# Review of an antibody Fv design against a clostridial acyl carrier protein

The target is acyl carrier protein from Clostridia.

Target sequence: MSCADKVKELIAKQLNKPVADITEEKDVKVDLGADSLDVVDMIMSFEDEFGISVPDEEAVNIKTVGDIIKLIDEKASK

Starting Fv, numbered sequentially along each chain: VH: EVQLQQSGPELVKPGASVKISCKASGYTFTLVIINWVKQSHGKSLEWIGDILTVMDMTSYNQKFKARATLTVDKSSSTAYMELRSLTSEDSAVYYCVKPMGIYRGEPTENVWGTGTTVTVSS VL: DIVMTQSPASLAVSLGQRATISCRASKSVIRKGNEYLHWYQQKPGQPPKLLIYLASNLYSGVPVRFSGSGSGTDFTLNIHPVEEEDVATYYCQHSRSGDSTFGSGTKLEIK

Structure prediction before any mutation:
Amino acid sequence: MSCADKVKELIAKQLNKPVADITEEKDVKVDLGADSLDVVDMIMSFEDEFGISVPDEEAVNIKTVGDIIKLIDEKASK
Amino acid sequence: EVQLQQSGPELVKPGASVKISCKASGYTFTLVIINWVKQSHGKSLEWIGDILTVMDMTSYNQKFKARATLTVDKSSSTAYMELRSLTSEDSAVYYCVKPMGIYRGEPTENVWGTGTTVTVSS
Amino acid sequence: DIVMTQSPASLAVSLGQRATISCRASKSVIRKGNEYLHWYQQKPGQPPKLLIYLASNLYSGVPVRFSGSGSGTDFTLNIHPVEEEDVATYYCQHSRSGDSTFGSGTKLEIK
């Protein structure tokens, strides 16, 4: 399972949506309905799943599913 | 130790606005959810909304959404709640709250602000 | 929106006895396998203090005579044995997906 596929699966579980609805251009708040608690829980889930740490200055740039995948790809390749 | 210090009491007229401040100390402010809660005398607690301090994400109780605005000044670690078009029904104590969270498998501290009394006089 | 129905509105209990407070949610408060239902104690002039989180977990520093139980929509706070310092108002709260609601409160008195 690719990094992108796993990210989409985690987002789908958090927001109780079909994984097919989770596409990279989607904004997590505007398009997918995430609230502030969902965002915090998602970041924690990504940290646990990928064994990474997401500093606050990186978290601030997250808007879309694609932003998340890019961030995770960068952290995982190190 | 985490602390949330709120601005002092407000006495205002109907139709006016108030802006309450909530200054955080003792923790990283950047990835924290701040909740705002109203408590009228003799009544229950009402959740007004929350804001994620890093992403400028907000959620509002529909009852307050038209009249409330939550903001953050990251440089001063201060959250704000503005409430507009005040009526006597808005006389209450207002709290900012850092809810207990689970961060990397461990519970974080639940912290309530000092409270701000707002009195709307006719 | 989720409505929280708390009962009784007031309760008088003898020292050393059991106080039982109920909270019912109009919809399930489950998120990711957890019951997002919390209990608070509030004394006059003070902000609420967290007692029980996620239905049944005792918050740090809270005496073991406080306990929470329940699932789905029906929840209970128990205080046994009741002590003098337990005179307060107790609130349940749900928090789920950017929505949060408190119960109406239960005043506990010693008779």
């Amino acid at each position: 399972m690719s990094c992108a596929d796993k990210v989409k699966e985690l987002i789908a579980k958090q927001l109780n949506k079909p994984v097919a609805d989770i596409t990279e251009e989607k904004d997590v708040k505007v398009d997918l309905g995430a609230d502030s608690l969902d965002v915090v829980d998602m970041i924690m889930s990504f940290e646990d799943e990928f064994g990474i740490s997401v500093p606050d200055e990186e978290a601030v740039n997250i808007k879309t599913v694609g932003d998340i995948i890019k961030l995770i790809d960068e952290k995982a390749s190190k | 130790e985490v602390q949330l210090q709120q601005s002092g009491p407000e006495l205002v007229k109907p139709g006016a606005s108030v802006k309450i401040s909530c200054k955080a100390s003792g923790y990283t402010f950047t990835l924290v959810i701040i909740n705002w809660v109203k408590q009228s005398h003799g009544k229950s607690l009402e959740w007004i909304g929350d804001i994620l301090t890093v992403m400028d994400m907000t959620s509002y109780n529909q009852k307050f959404k038209a009249r409330a605005t939550l903001t953050v000044d990251k440089s001063s670690s201060t959250a704000y709640m503005e409430l507009r078009s005040l009526t006597s029904e808005d006389s209450a104590v207002y709290y900012c709250v850092k809810p207990m969270g689970i961060y990397r498998g461990e519970p974080t501290e639940n912290v309530w602000g000092t409270g701000t009394t707002v009195t709307v006089s006719s | 929106d989720i409505v929280m129905t708390q009962s009784p509105a007031s309760l008088a209990v003898s020292l050393g006895q059991r106080a039982t407070i109920s909270c019912r949610a109009s919809k399930s408060v489950i998120r990711k396998g957890n019951e997002y239902l919390h209990w608070y104690q509030q004394k006059p002039g003070q902000p609420p203090k967290l007692l029980i989180y996620l239905a049944s977990n005792l918050y740090s520093g809270v005496p073991v005579r406080f306990s929470g139980s329940g699932s789905g929509t029906d929840f209970t706070l128990n205080i046994h044995p009741v002590e003098e310092e337990d005179v307060a108002t107790y609130y349940c709260q749900h928090s789920r997906s950017g929505d949060s609601t408190f119960g109406s409160g239960t005043k506990l008195e010693i008779k």

All structures and binding changes here are computed predictions, not measurements.

Candidate 1 replaces I with A at VH position 33, S with D at VH 59 and S with M at VL 97. Predicted binding is essentially unchanged, and the starting design remains the running best. In CDR-H1, I33 lies against target S36, L37 and V40, whereas alanine reaches only S36. The two serines and their replacements make glancing contact at most. The contacts do not explain why the lost hydrophobic coverage costs so little.

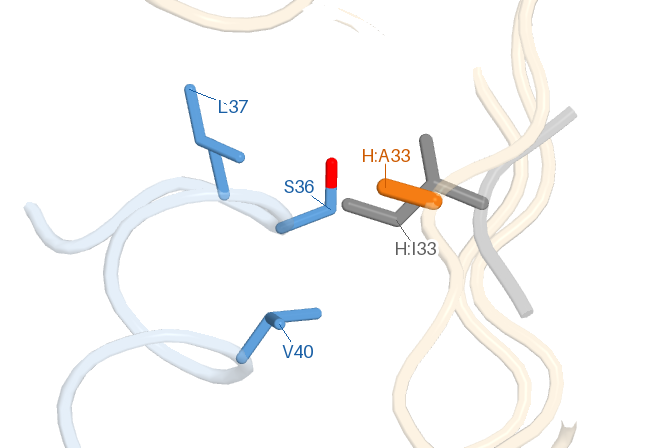
VH I to A at position 33 beside target S36, L37 and V40, with the old side chain gray, the new one orange and the target's residues blue. Only one of the repeated predictions is pictured each time, with dashes for its possible hydrogen bonds; a bond that most other predictions lack is treated as absent in the text.

Candidate 2 changes D to Y at VL position 99, in CDR-L3. Computed binding stays about level, and the replacement is not kept. D99 has no lasting contact with the target, and the tyrosine variant cannot be placed reliably, so the tie says little about this position.

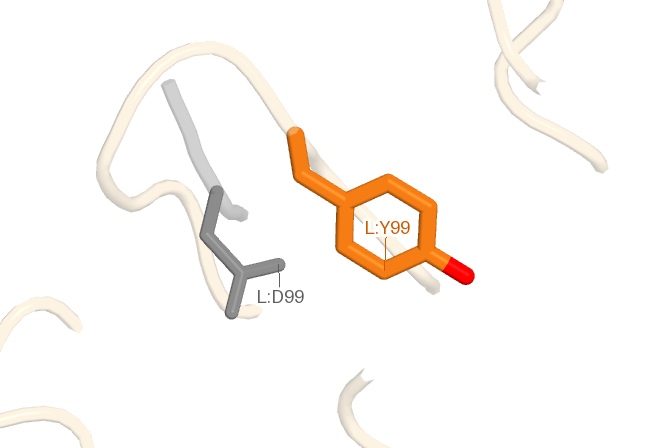
VL D to Y at position 99, with no target residue near enough to draw.

Candidate 3 changes I to V at VH position 102, in CDR-H3. The predicted effect is neutral, and the running best stands. Isoleucine rests against target M44, and valine, one carbon smaller, loses that contact, which therefore appears to contribute little.

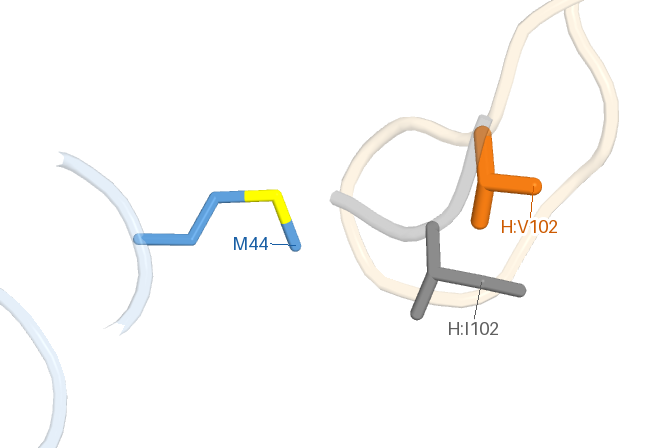
VH I to V at position 102, near target M44.

Candidate 4 combines L to Y at VH position 31, T to E at VH 58 and G to H at VL 98. Predicted binding is about the same, and none is retained. Beforehand, VH L31 touches target I43, VH T58 skims target K29 and S36, and the VL G98 backbone hydrogen-bonds to target D35. The variant's placement is uncertain, so the tie does not show that these larger side chains fit.

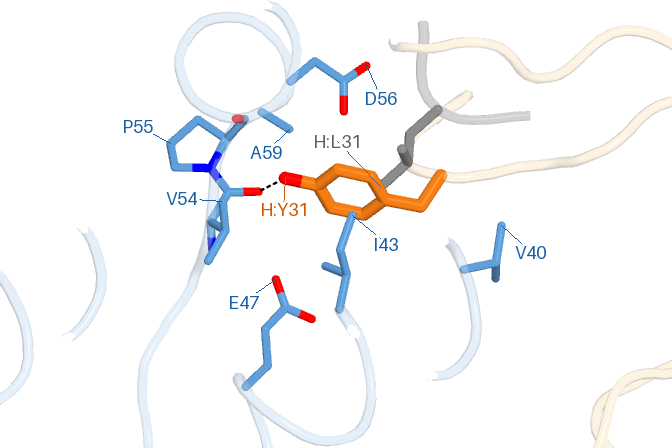
VH L to Y at position 31, among target V40, I43, E47 and D56.

Candidate 5 changes G to S at VL position 98. Computed binding goes up, making this the running best. Glycine offers target D35 only a backbone hydrogen bond, while serine sits against D35 and bonds through its side chain. A small hydroxyl donor suits a carboxylate and plausibly explains the gain. In CDR-H2, VH V54 also gains contact with target D56.

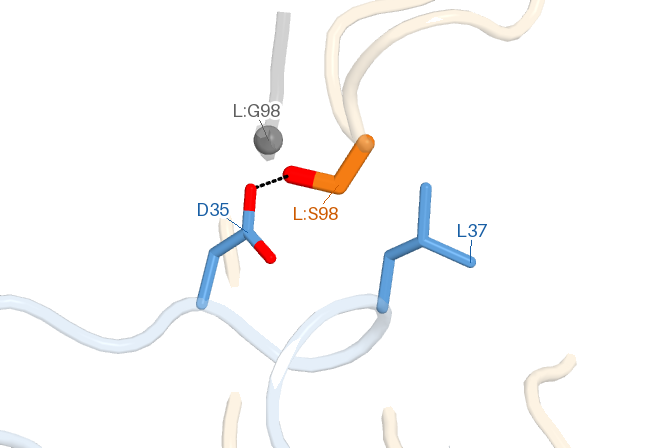
VL G to S at position 98, beside target D35 and L37.

Candidate 6 makes the replacements M to Q at VH position 55, R to F at VH 104, S to R at VL 95 and S to P at VL 98. Predicted binding is sharply reduced, and the set is dropped. No dependable complex emerges. In the running best, VH M55 meets target V39 and I62, VH R104 forms a salt bridge with target D48, and VL S95 grazes target L37. Phenylalanine cannot keep that bridge, nor proline donate a hydrogen bond to target D35, but the causes cannot be separated.

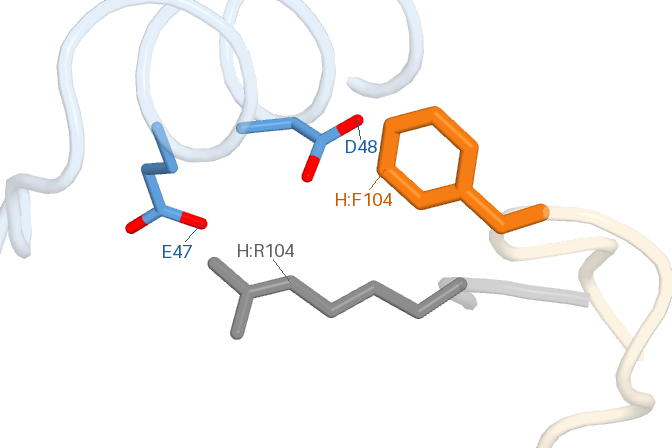
VH R to F at position 104, laid onto the earlier design's pose near target E47 and D48.

Candidate 7 changes G to I at VH position 101, Y to H at VH 103 and K to L at VL 32. Together they are predicted to improve binding, and all enter the running best. VH I101 covers target V40 and M44, where glycine makes no stable contact. VH H103 keeps the tyrosine's contact with M44 and adds a hydrogen bond to target D48. In CDR-L1, L32 trades the lysine's hydrogen bond to target Q14 for packing against it. Fuller coverage of the hydrophobic helix face is a reasonable explanation, though no replacement is isolated.

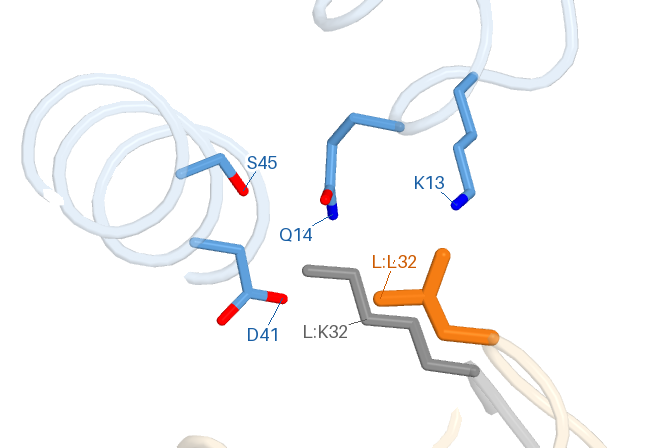
VL K to L at position 32, near target K13, Q14, D41 and S45.

Candidate 8 alters VH alone: I to F at position 33, L to A at 52, V to I at 54 and R to S at 104. Computed binding goes down, and the running best is kept. F33 touches the same target residues as isoleucine, but A52 loses the leucine's contact with target V39. I54 shifts from target D56 and V60 to V39, I43 and A59, and S104 reduces the salt bridge with target D48 to a hydrogen bond. Elsewhere, VH T53 and M55 gain contacts, while VH T30 and L31 lose theirs with target D56 and VL S98 loses its hydrogen bond to target D35. The rearrangement seems to cost more than it recovers.

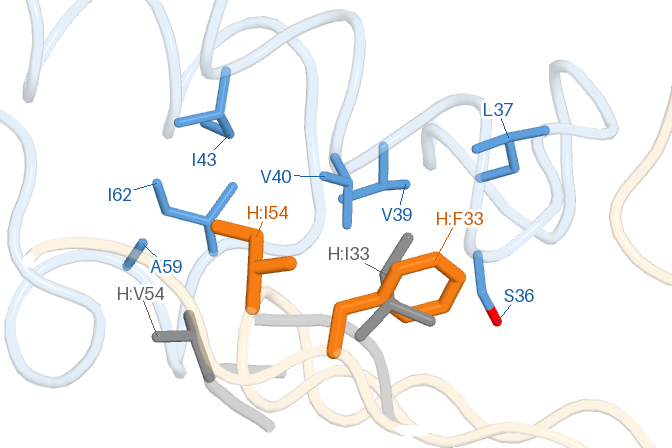
VH V to I at position 54 and I to F at 33, with the old binder laid onto the new pose near target S36, L37, V39, V40, I43 and A59.

Candidate 9 replaces D with Q at VH position 50, I with Y at VH 101, R with D at VH 104 and R with A at VL 31. The predicted effect is strongly negative, and nothing carries forward. The complex cannot be modelled with confidence. The replacements put at risk the VH D50 hydrogen bond to target S36 and the fit of VH I101. They also remove the salt bridges from VL R31 to target D38 and D41 and from VH R104 to target D48. Losing both arginines and adding an acid probably suits this acidic target poorly.

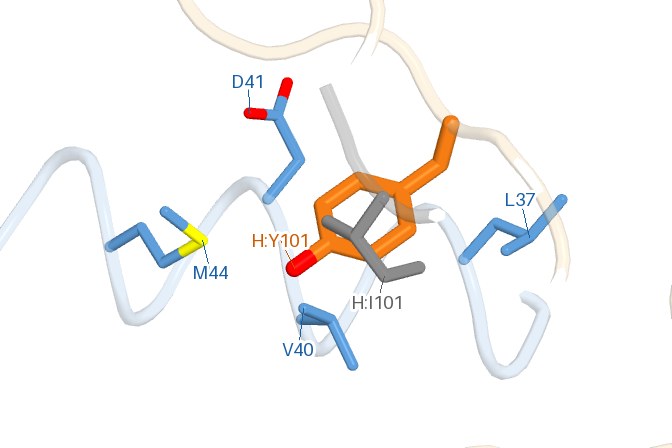
VH I to Y at position 101, near target L37, V40, D41 and M44.

Candidate 10 changes M to L at VH position 55, M to I at VH 100, T to S at VH 108 and S to T at VL 95. Predicted binding is improved, and this becomes the running best. VH L55 touches target V60, where methionine reaches V39, A59 and I62. VH 100 and 108 stay clear of the target, and VL 95 still only brushes target L37. The contacts offer no clear reason for the gain, which belongs to the group.

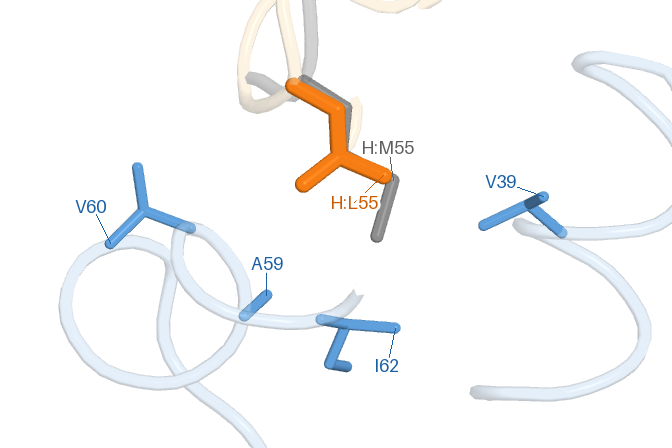
VH M to L at position 55, near target V39, A59, V60 and I62.

Candidate 11 combines D to P at VH position 50, R to K at VH 104 and L to A at VL 32. The set is predicted to impair binding and is discarded. Lysine preserves the salt bridge to target D48. However, proline gives up the hydrogen bond to target S36 and alanine falls short of target Q14, so these two losses are the likelier causes.

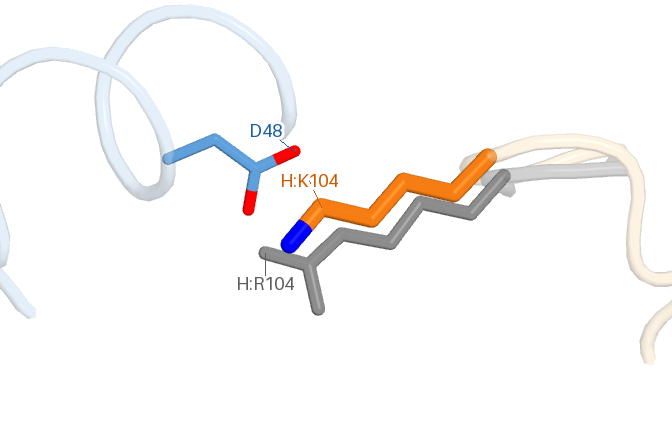
VH R to K at position 104, facing target D48.

Candidate 12 changes I to R at VH position 33. Computed binding goes down, so isoleucine stays. Arginine still touches target S36, L37 and V40 and adds a hydrogen bond to S36, while VH L52 also gains contact there. The likely cost is burying a charge against hydrophobic residues without an acidic partner. That would fit the tolerance of alanine in candidate 1.

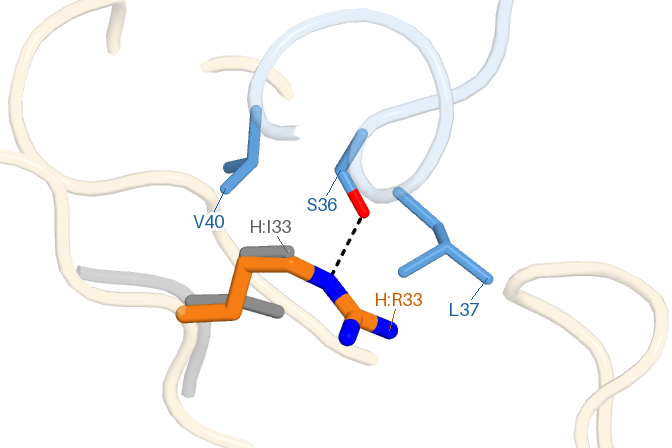
VH I to R at position 33, against target S36, L37 and V40.

Candidate 13 changes T to S at VH position 30, L to M at VH 55, I to V at VH 102 and H to R at VH 103. Predicted binding is greatly reduced, and the running best holds. S30 hydrogen-bonds to target D56, which threonine simply touches. M55 leaves target V60 for V39 and I62, and V102 loses only faint contacts. R103 keeps target M44 and swaps the hydrogen bond to D48 for salt bridges with E47 and D48. These contacts look reasonable and do not account for so large a fall.

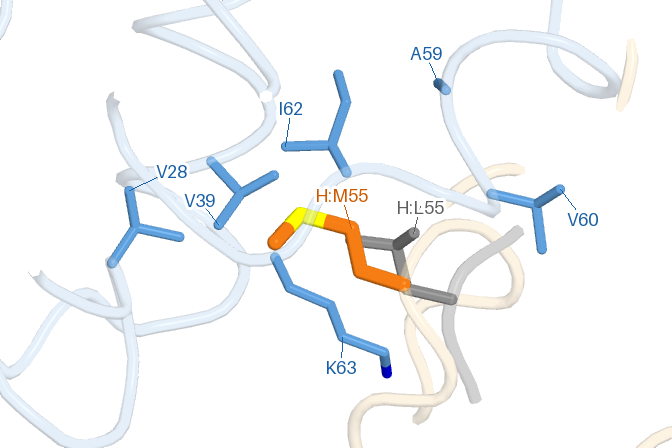
VH L to M at position 55, near target V39, A59, V60 and I62.

Candidate 14 replaces T with S at VH position 30, D with R at VL 99 and S with T at VL 100. The predicted effect is positive, and all three join the running best. VH S30 has looser contact with target D56 than threonine, neither VL position engages the target before or after, and VH L52 gains contact with target S36. Exchanging a negative charge for a positive one may help at a distance from this acidic protein, but that is not tested alone.

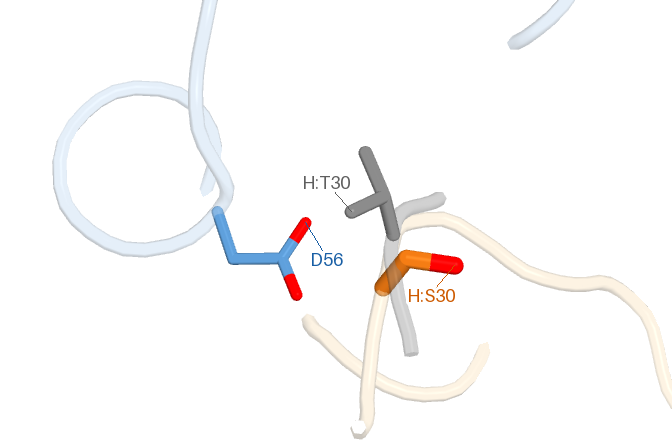
VH T to S at position 30, beside target D56.

Candidate 15 changes H to R at VH position 103, R to G at VH 104 and T to N at VL 95. Predicted binding is about unchanged, and the set is not adopted. Glycine loses the salt bridge to target D48, but R103 bridges to both E47 and D48 while still touching M44. VL 95 remains marginal to target L37. One arginine may be standing in for the other, which also suggests that R103 alone does not explain candidate 13.

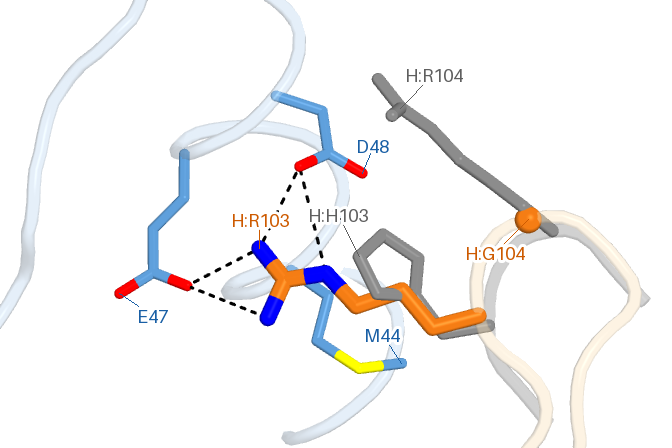
VH H to R at position 103 and R to G at 104, near target M44, E47 and D48.

Candidate 16 replaces L with N at VH position 52, L with R at VH 55 and S with R at VL 98. Computed binding goes down steeply, and the replacements are rejected. The variant has no trustworthy placement. In the running best, VH L52 covers target S36, V39 and V40, VH L55 meets target V60, and VL S98 fits against target D35 and L37. Polar groups on the hydrophobic patch and a bulky residue at the serine's site could each contribute.

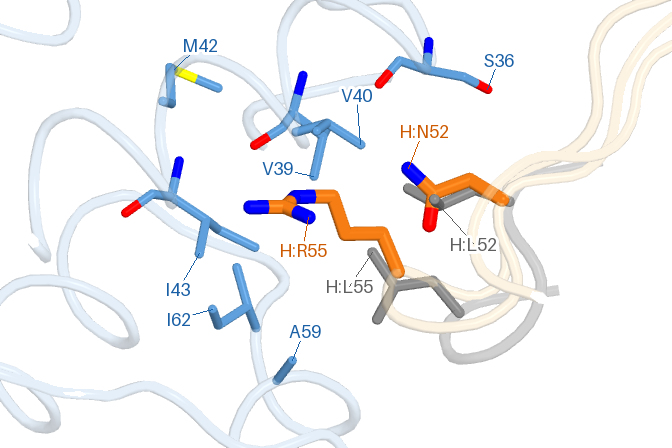
VH L to R at position 55 and L to N at 52, laid onto the earlier design's pose near target S36, V39, V40, I43, A59 and I62.

The best design overall is candidate 14, which accumulates the replacements from candidates 5, 7, 10 and 14. Its predicted binding is far better than that of the starting Fv, and its interface is modelled with confidence.

Final Fv: VH: EVQLQQSGPELVKPGASVKISCKASGYTFSLVIINWVKQSHGKSLEWIGDILTVLDMTSYNQKFKARATLTVDKSSSTAYMELRSLTSEDSAVYYCVKPIIIHRGEPSENVWGTGTTVTVSS VL: DIVMTQSPASLAVSLGQRATISCRASKSVIRLGNEYLHWYQQKPGQPPKLLIYLASNLYSGVPVRFSGSGSGTDFTLNIHPVEEEDVATYYCQHTRSSRTTFGSGTKLEIK

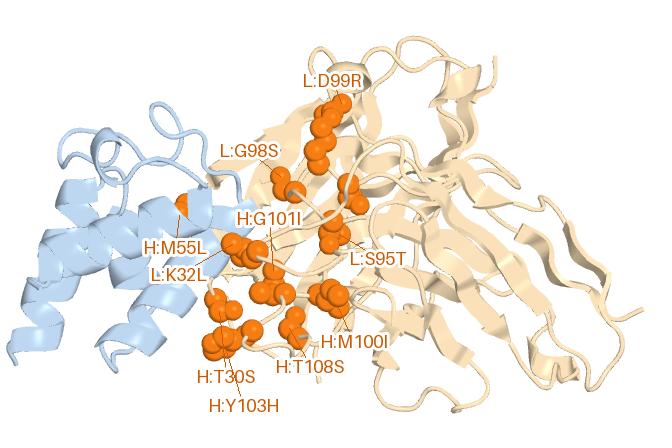
The final complex, with the target pale blue, the binder pale orange and side chains that differ from the start as orange spheres.

The predictions favor a hydrophobic center bordered by partners for the target's acids. Aliphatic side chains at VH 31, 33, 52 and 101 cover target L37, V39, V40, I43 and M44. VH V54 and L55 meet target V60, and VH M57 spans target K29, D35, S36 and V39. Around this center, the favored pattern pairs VL R31 with target D38 and D41, VH H103 and R104 with target D48, VH D50 with target S36, and VL L32 with target Q14. A small hydroxyl side chain at VL 98, facing target D35, is the one gain isolated by a single replacement.

The predictions disfavor arginine at VH 33, even with its added hydrogen bond. With less certainty, because the replacements come in groups, they disfavor polar residues at VH 52 and 55, proline or arginine at VL 98, loss of VH D50, and removal of the positive charges facing target D38, D41 and D48 without a substitute nearby.